Nanobody variants against Neisseria DnaJ

The target is the molecular chaperone DnaJ from Neisseria, possibly a single domain of it: MTIDGLLEYWARWATARDDGGLGYGSSRLNVLMGGGVACGSGNNLPYGIDGDAVAMTVNNYIARQRPVMAAIIKQEYLHGGSQTIKAQRVSQQCGVMVSAQNYRVTLHRAVKKMQLHPEIAMLLQKLS

The starting nanobody, numbered sequentially along its chain, is: QVQLQESGGGLVQAGGSLRLSCATSTHLSDIRSVAWFRQAPGKEREFVAVLSLFGKRTDYANSVKNRFTISRDNAKNTVYLQMNSLKPEDTAVYYCAAVIRSDYVVNYDGDVNWGQGTQVTVSS

In silico complex, binder last:
């Protein structure tokens, strides 16, 4: 599995809704922030792989990064829009100036660094 | 700031064995996981094996499964990579990398600590 594929899996897992149209279901991101873990991943992982454990490993890694770096990863994989708009949102969230170029460079660096983390590298190999 | 020191590299003929050591400057109970990566000339650094000291689990790259074994000695604060049935494609600089047991992380930039590497050369 590529690092982009792993982050897309985490993003789909994090944004899955389980409210049946009642309007108050928790996203997996809200569940992670408040405890509890959603299940029922249909995300094409190999048989015998715990998809919630995979997603939790990725989520915990992102949560431990610098606030600007974490915000950039979350913005890129959880939200739509141009990178210019995403950089503006990160700037507003973090209270610092982040240009579209700074956003791109930081994202590229973050993704490269992530591939050399022992626990992420294990997932990338395991899910190949 | 954990320091890692690799040793045990060298020249070996194909089919041979080597054991790499990664000595840590702190007790292994302070470390969540230790991994080996390798880098061949002109290639990107790639994952080889990981030991989760927290959960006592191991995993391996597919290319080294059943040939390499990662293990530890808590008394010596050392993690090992036993490499058997070595092939010329295993030739690389081998690095150990440690994730500090900072589940309670205060260091956003430095949860991975790297050693300097040890050269392994497998001749045909």
């Amino acid at each position: 599995m590529t690092i982009d594929g792993l982050l897309e899996y985490w993003a789909r897992w994090a944004t899955a809704r389980d409210d049946g149209g009642l309007g108050y279901g928790s996203s997996r991101l809200n569940v992670l922030m408040g405890g509890g873990v959603a299940c029922g991943s249909g995300n094409n992982l190999p048989y015998g792989i715990d998809g919630d454990a995979v997603a939790m490993t990725v989520n915990n890694y992102i949560a431990r990064q610098r606030p600007v770096m974490a915000a950039i990863i979350k913005q890129e994989y959880l939200h739509g829009g141009s990178q210019t708009i995403k950089a503006q949102r990160v700037s507003q969230q973090c209270g610092v100036m982040v240009s579209a170029q700074n956003y791109r460079v930081t994202l590229h660096r973050a993704v490269k660094k992530m591939q050399l983390h022992p626990e992420i590298a294990m997932l990338l190999q395991k899910l190949s | 700031q954990v320091q890692l020191q690799e040793s045990g590299g060298g020249l070996v003929q194909a089919g041979g064995s080597l054991r790499l050591s990664c000595a840590t400057s702190t007790h292994l109970s302070d470390i969540r996981s230790v991994a080996w990566f390798r880098q061949a000339p002109g290639k990107e650094r790639e994952f080889v094996a990981v030991l989760s000291l927290f959960g006592k689990r191991t995993d391996y790259a597919n290319s080294v499964k059943n040939r390499f074994t990662i293990s530890r000695d808590n008394a010596k604060n050392t993690v090992y990579l036993q490499m058997n049935s070595l092939k010329p494609e295993d030739t690389a600089v081998y690095y150990c990398a440690a994730v500090i047991r900072s589940d309670y992380v205060v260091n956003y930039d430095g949860d991975v600590n790297w050693g300097q590497g040890t050269q392994v050369t497998v001749s045909s």

All structures and binding effects here are computed estimates that only experiments could confirm.

The first variant changes the binder's CDR3 loop: Val99 to Leu, Val105 to Met and Asp109 to Gln. Val99 rests on the target's His117 and Pro118, Val105 grazes its Arg64, and Asp109 forms a salt bridge with its Arg66. What happens to complex formation? It is predicted to be strongly disfavoured, and no reliable pose emerges. Lost charge pairing or crowding could be responsible, but the three mutations cannot be separated.

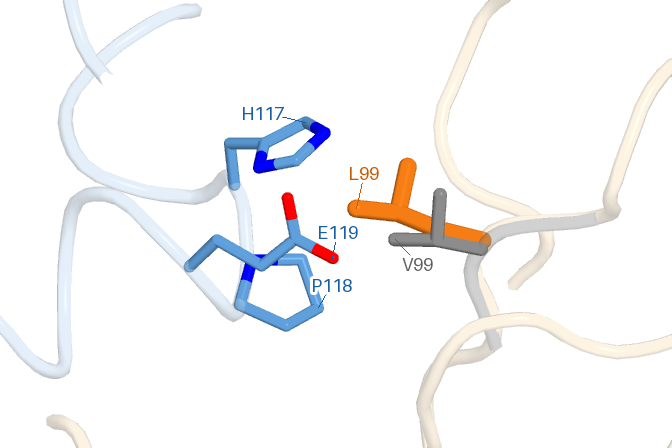
Val99 to Leu on the earlier pose, with the old side chain gray, the new one orange, and target His117, Pro118 and Glu119 blue. Here and below, any dashes link polar atoms that lie close in one sampled model; some don't hold up in repeat predictions, and the text doesn't count them.

Binder Arg32, in CDR1, pairs with the target's Glu119 while lying near its like-charged Arg64, and binder Tyr108, in CDR3, lies against target Gln65 and Arg66. How does predicted affinity change with Arg32 to Asp and Tyr108 to Glu? It falls sharply, leaving no dependable binding arrangement. An acid facing Glu119 and the loss of an aromatic ring are both plausible causes.

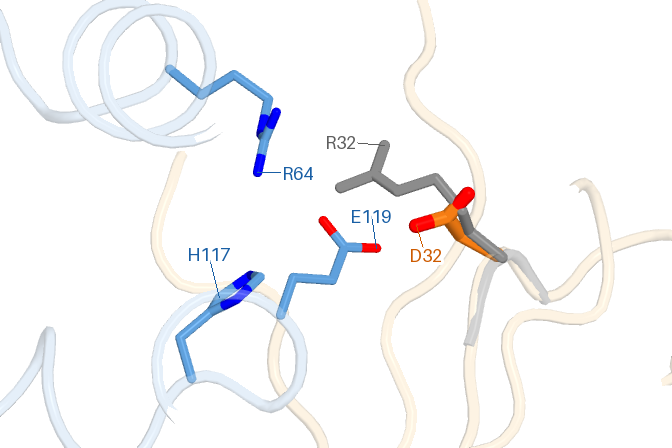
Arg32 to Asp on the earlier pose, with target Arg64, His117 and Glu119.

Two binder CDR3 residues, Tyr104 and Asn107, make no lasting contact with the target. Are Tyr104 to Gln and Asn107 to His together positive, negative or null for predicted affinity? Positive, most likely, and this becomes the best design so far. Neither new residue engages the target steadily, so contacts do not explain the gain.

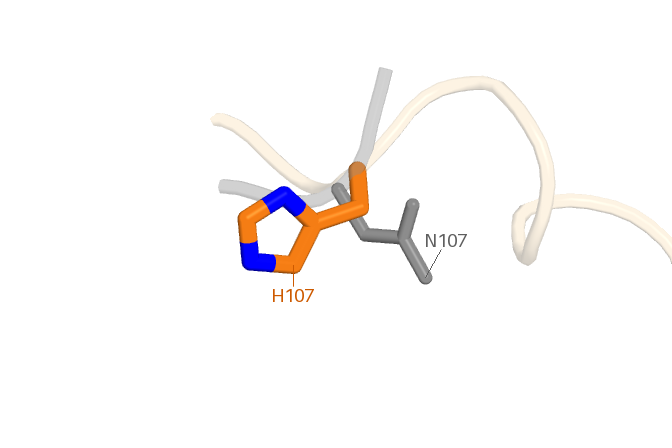
Asn107 to His, with no target residue near enough to draw.

Binder Asp111, in CDR3, pairs with target Arg64 in the starting design but has no steady partner in the best design so far. True or false: Asp111 to Gln would favour binding. False; it is predicted to disfavour binding greatly, and the complex cannot be placed with confidence. The negative charge may matter near Arg64 even without a persistent salt bridge.

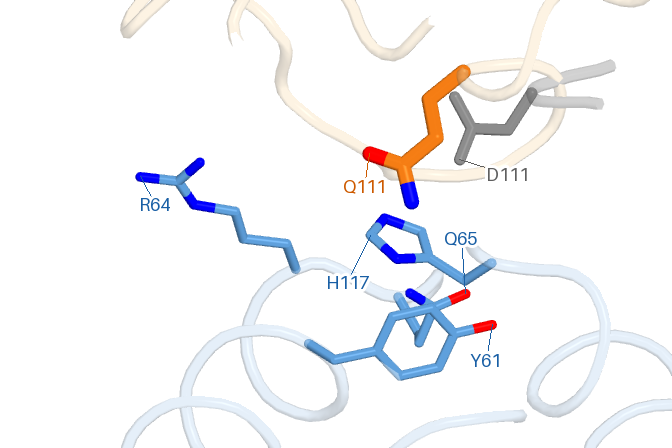
Asp111 to Gln, with target Tyr61, Arg64, Gln65 and His117.

Binder Ser33, in CDR1, hydrogen-bonds to target Glu119, while binder Ala97, at the base of CDR3, just brushes target Pro118. Do Ser33 to Arg and Ala97 to Tyr strengthen or weaken the modelled complex? They weaken it severely, and no convincing pose remains. Both put large side chains where small ones sat, so either might cause crowding.

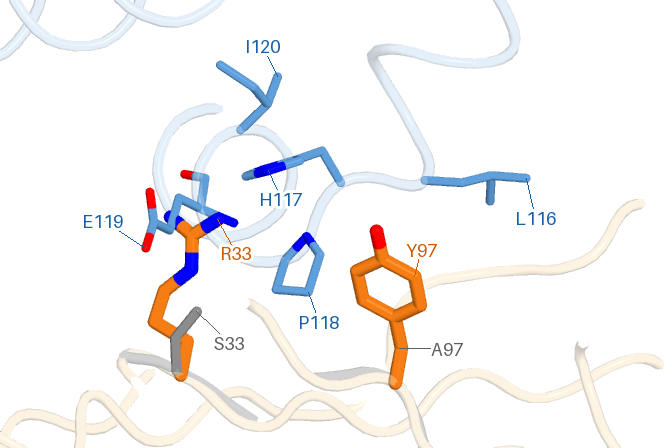
Ser33 to Arg and Ala97 to Tyr on the earlier pose, with target residues Leu116 to Ile120.

Binder Asp111 still lacks a steady target contact. What does Asp111 to Ser do to complex formation? It is predicted to be heavily disfavoured, with no trustworthy pose. Since both a longer and a shorter neutral residue fare badly, the charge seems more important than size.

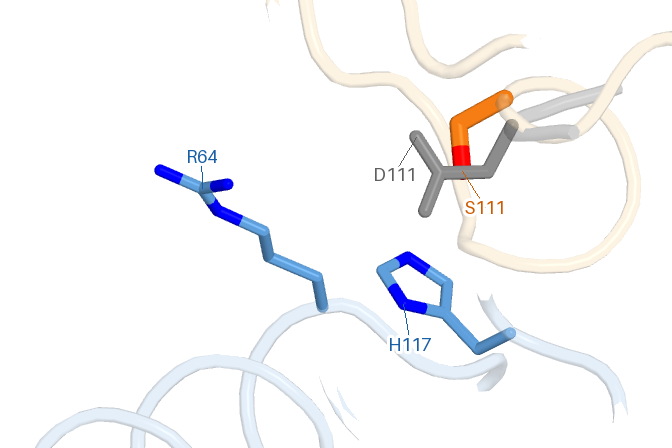
Asp111 to Ser, with target Arg64 and His117.

The methyl group of binder Ala97 only just reaches target Pro118. How does predicted affinity respond to Ala97 to Ile alone? It drops steeply, and the binder finds no reliable placement. There is probably too little room for a branched side chain, which would also fit the earlier result involving Tyr.

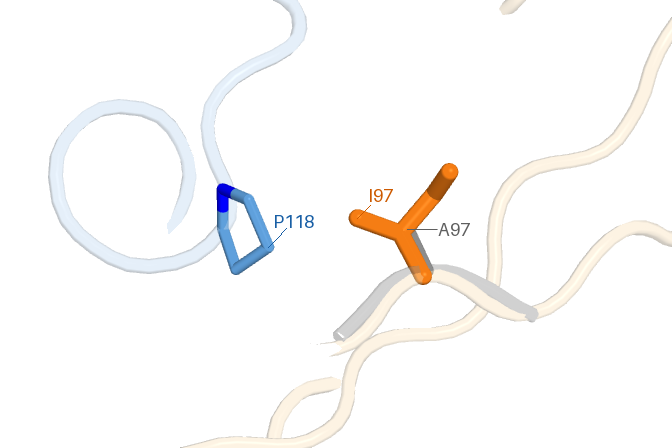
Ala97 to Ile on the earlier pose, with target Pro118.

Binder Val99 contacts target His117 and Pro118, and binder Tyr108 now lies along the target from Arg64 to Pro67. How would you rate Val99 to Tyr with Tyr108 to Asp for predicted affinity? Strongly negative, most likely, with no credible pose. Added bulk at 99 or the missing ring at 108 could be the cause; neither is tested alone.

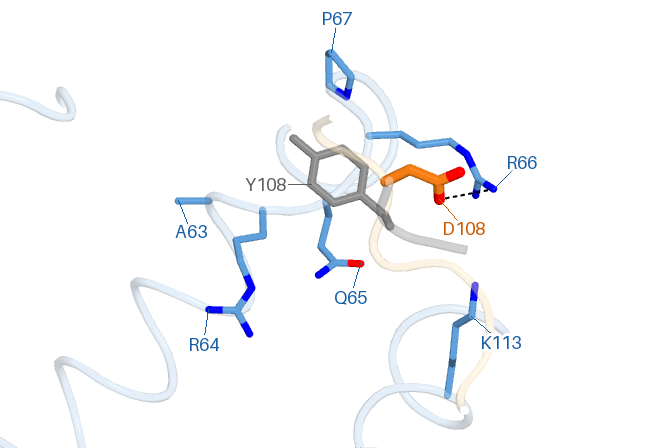
Tyr108 to Asp, with target Ala63 to Pro67 and Lys113.

Binder Arg32 both leans on target Glu119 and forms a salt bridge with it, despite the target's nearby Arg64. True or false: Arg32 to His would favour binding. False; predicted binding is much poorer. His32 still touches Glu119, but the salt bridge is gone. Histidine is shorter and mostly uncharged, suggesting that this pairing outweighs any repulsion from Arg64.

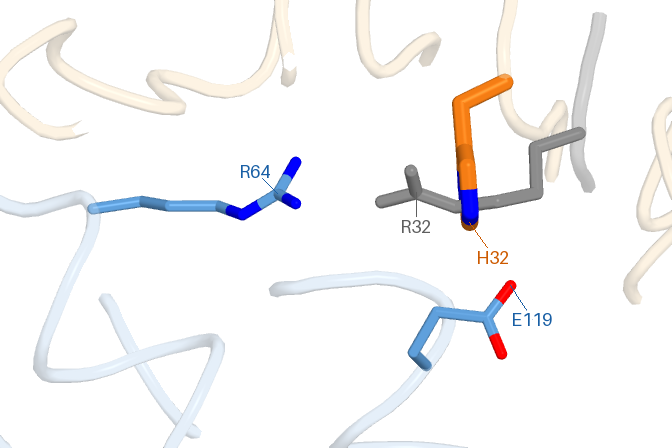
Arg32 to His, with target Arg64 and Glu119.

Binder Arg57, in CDR2, sits near the target's Lys126, which is also positive. Does Arg57 to Glu strengthen or weaken the modelled complex? It strengthens it, and the variant becomes the best design so far. Glu57 forms a salt bridge with Lys126 and rests on target Met122, while the backbone of binder Tyr60 gains a hydrogen bond to target Gln125. Replacing repulsion with attraction is the likely reason.

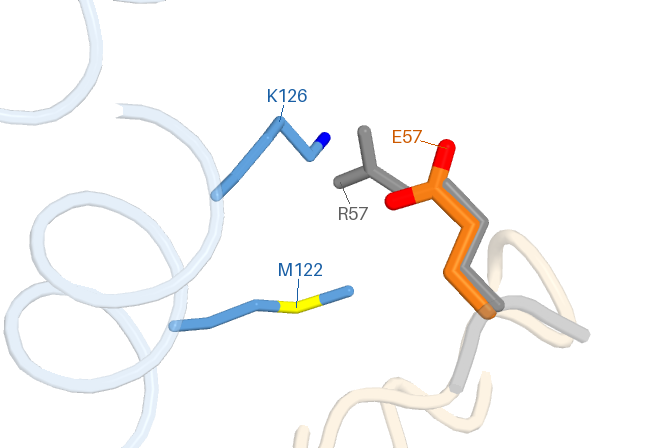
Arg57 to Glu, with target Met122 and Lys126.

Binder Ser33 hydrogen-bonds to target Glu119, binder Phe54 in CDR2 has no steady partner, and binder Val105 now lies against target Arg64. How do Ser33 to Thr, Phe54 to Ser and Val105 to Ala affect complex formation? It is predicted to be favoured, and all three mutations are carried forward. Thr33 keeps the hydrogen bond and adds packing against Pro118 and Glu119, whereas Ser54 and Ala105 make no steady contact. Elsewhere, binder Phe37 takes up contact with target Pro118 as binder Val50 loses it, and binder Ser52 meets target Met122. Threonine's extra methyl may improve the fit, though its contribution is not isolated.

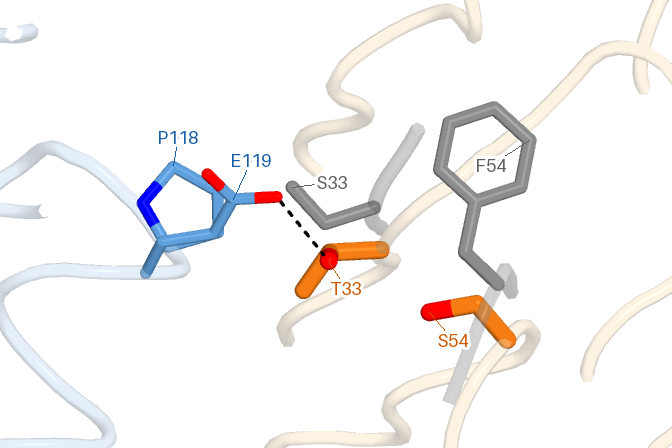
Ser33 to Thr and Phe54 to Ser, with target Pro118 and Glu119.

Binder Thr33 touches target Pro118 and hydrogen-bonds to Glu119, binder Ala97 skims Pro118, and binder Tyr108 covers target Gln65 to Pro67. What happens to predicted affinity with Thr33 to Leu, Ala97 to Gly and Tyr108 to Asn? It falls a long way. Leu33 keeps the packing but not the hydrogen bond, and Gly97 still skims Pro118. Asn108 trades the ring's broad contact for a backbone hydrogen bond to target Arg64. The lost hydroxyl, the lost ring or glycine's flexibility could each contribute.

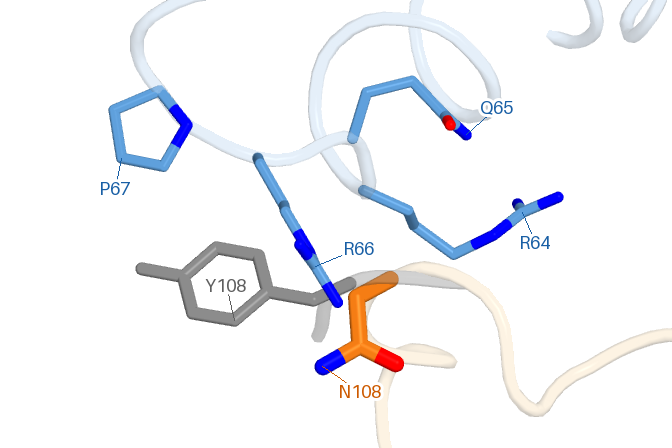
Tyr108 to Asn, with target Arg64, Gln65, Arg66 and Pro67.

Binder Arg32 remains paired with target Glu119 and close to target Arg64. Is Arg32 to Tyr positive, negative or null for predicted affinity? Markedly negative, most likely. Tyr32 touches both residues and hydrogen-bonds to Glu119, but the pose shifts. Despite new packing on target Pro118 and Met122, binder Thr33 loses its hold on Glu119, and binder Glu44 loses a salt bridge to target Lys112. As with His, a neutral ring seems a poor substitute for the positive charge.

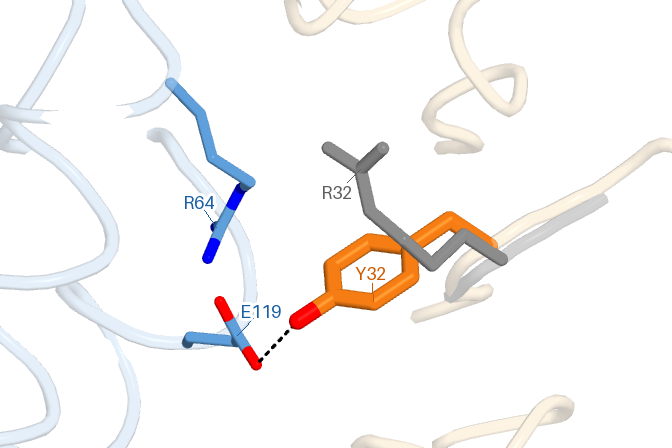
Arg32 to Tyr, with the old binder laid onto the new pose beside target Arg64 and Glu119.

Binder Val50, in CDR2, contacts target Met122. In CDR3, His107 has no steady partner, and Val112 rests on target His117 and Pro118. True or false: Val50 to Ile, His107 to Asn and Val112 to Pro would together favour binding. False; binding is predicted to suffer greatly. Ile50 extends its contact to Pro118 and Glu119, Asn107 makes no steady contact, and Pro112 keeps only Pro118. Binder Asp59 gains a salt bridge to target Lys126, but binder Thr33 loses its packing and binder Glu44 its salt bridge. Isoleucine may crowd Thr33, or proline may distort CDR3; the reversal at 107 could also matter.

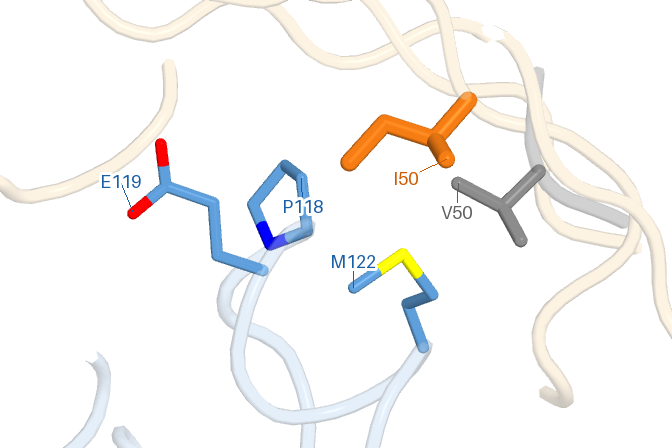
Val50 to Ile, with target Pro118, Glu119 and Met122.

Binder Thr33 fits against target Pro118 and Glu119, hydrogen-bonding to the latter. Does Thr33 to Arg strengthen or weaken the modelled complex? It weakens it drastically, leaving no secure pose. Although arginine complements Glu119 in charge, it is probably too large for a site that accommodates Ser and Thr.

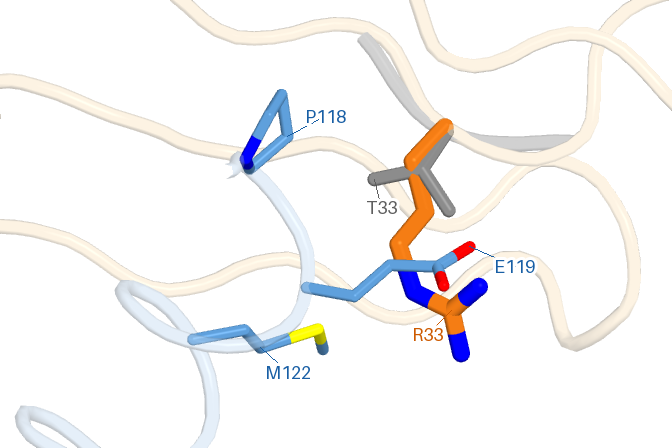
Thr33 to Arg on the earlier pose, with target Pro118, Glu119 and Met122.

Binder Ser52, in CDR2, touches target Met122. What does Ser52 to Asn do to complex formation? It is predicted to leave it about the same, so Ser stays. Asn52 makes the same contact, suggesting room for either small polar residue.

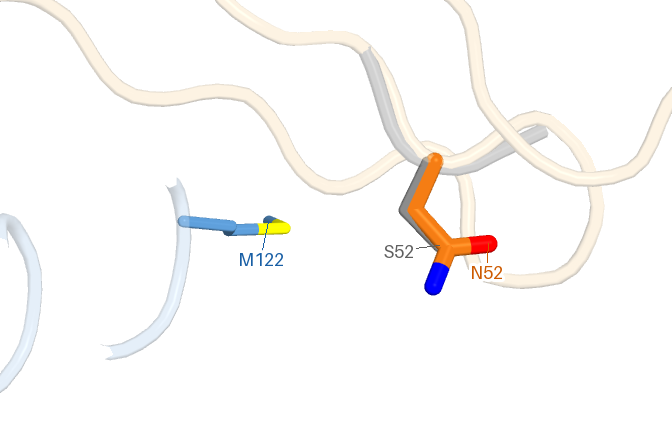
Ser52 to Asn, with target Met122.

The best design overall carries Ser33 to Thr, Phe54 to Ser, Arg57 to Glu, Tyr104 to Gln, Val105 to Ala and Asn107 to His. It is predicted to bind far better than the start, with a confidently modelled interface.

Its sequence is: QVQLQESGGGLVQAGGSLRLSCATSTHLSDIRTVAWFRQAPGKEREFVAVLSLSGKETDYANSVKNRFTISRDNAKNTVYLQMNSLKPEDTAVYYCAAVIRSDQAVHYDGDVNWGQGTQVTVSS

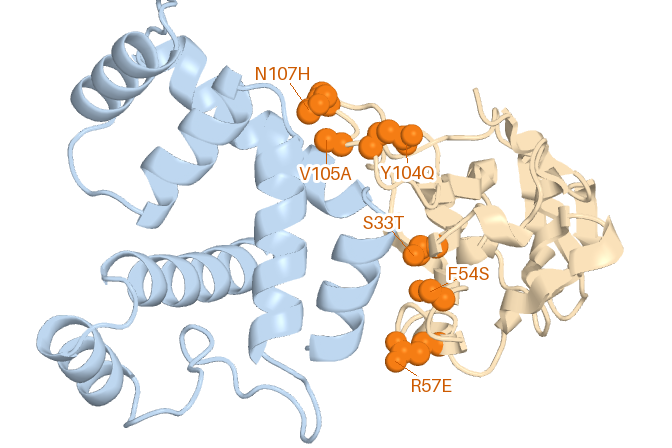
The final complex, with the target pale blue, the binder pale orange and side chains that differ from the start as orange spheres.

The predictions favour a binder that covers the target's helical surface around Leu116, Pro118, Ala121 and Met122 with nonpolar side chains. Here these are Ala35, Val50, Val99 and Val112, with the framework's Phe37, Phe47 and Trp114. Binder Tyr108 spans the target's Gln65 to Pro67 loop, and every variant replacing it does badly, though always alongside other mutations.

Around this core, the predictions favour complementary charges and hydrogen bonds. Target Glu119 is best met by Arg at binder position 32 and a small hydroxyl-bearing residue at 33. The target's basic residues suit acids: binder Asp111 pairs with Arg64 and hydrogen-bonds to His117, Asp109 pairs with Arg66 and Lys113, and Glu44 pairs with Lys112. Glu is preferred to Arg at binder position 57, near target Lys126, although in the final model it keeps only its Met122 contact. Binder Tyr60 and Asn62 hydrogen-bond to target Gln125.

The predictions argue against neutralising binder Arg32 or Asp111, placing bulky residues at 33 or 97 and, less certainly, enlarging Val99. Extra contacts are not expected to help when they cost the binder its hold on Glu119.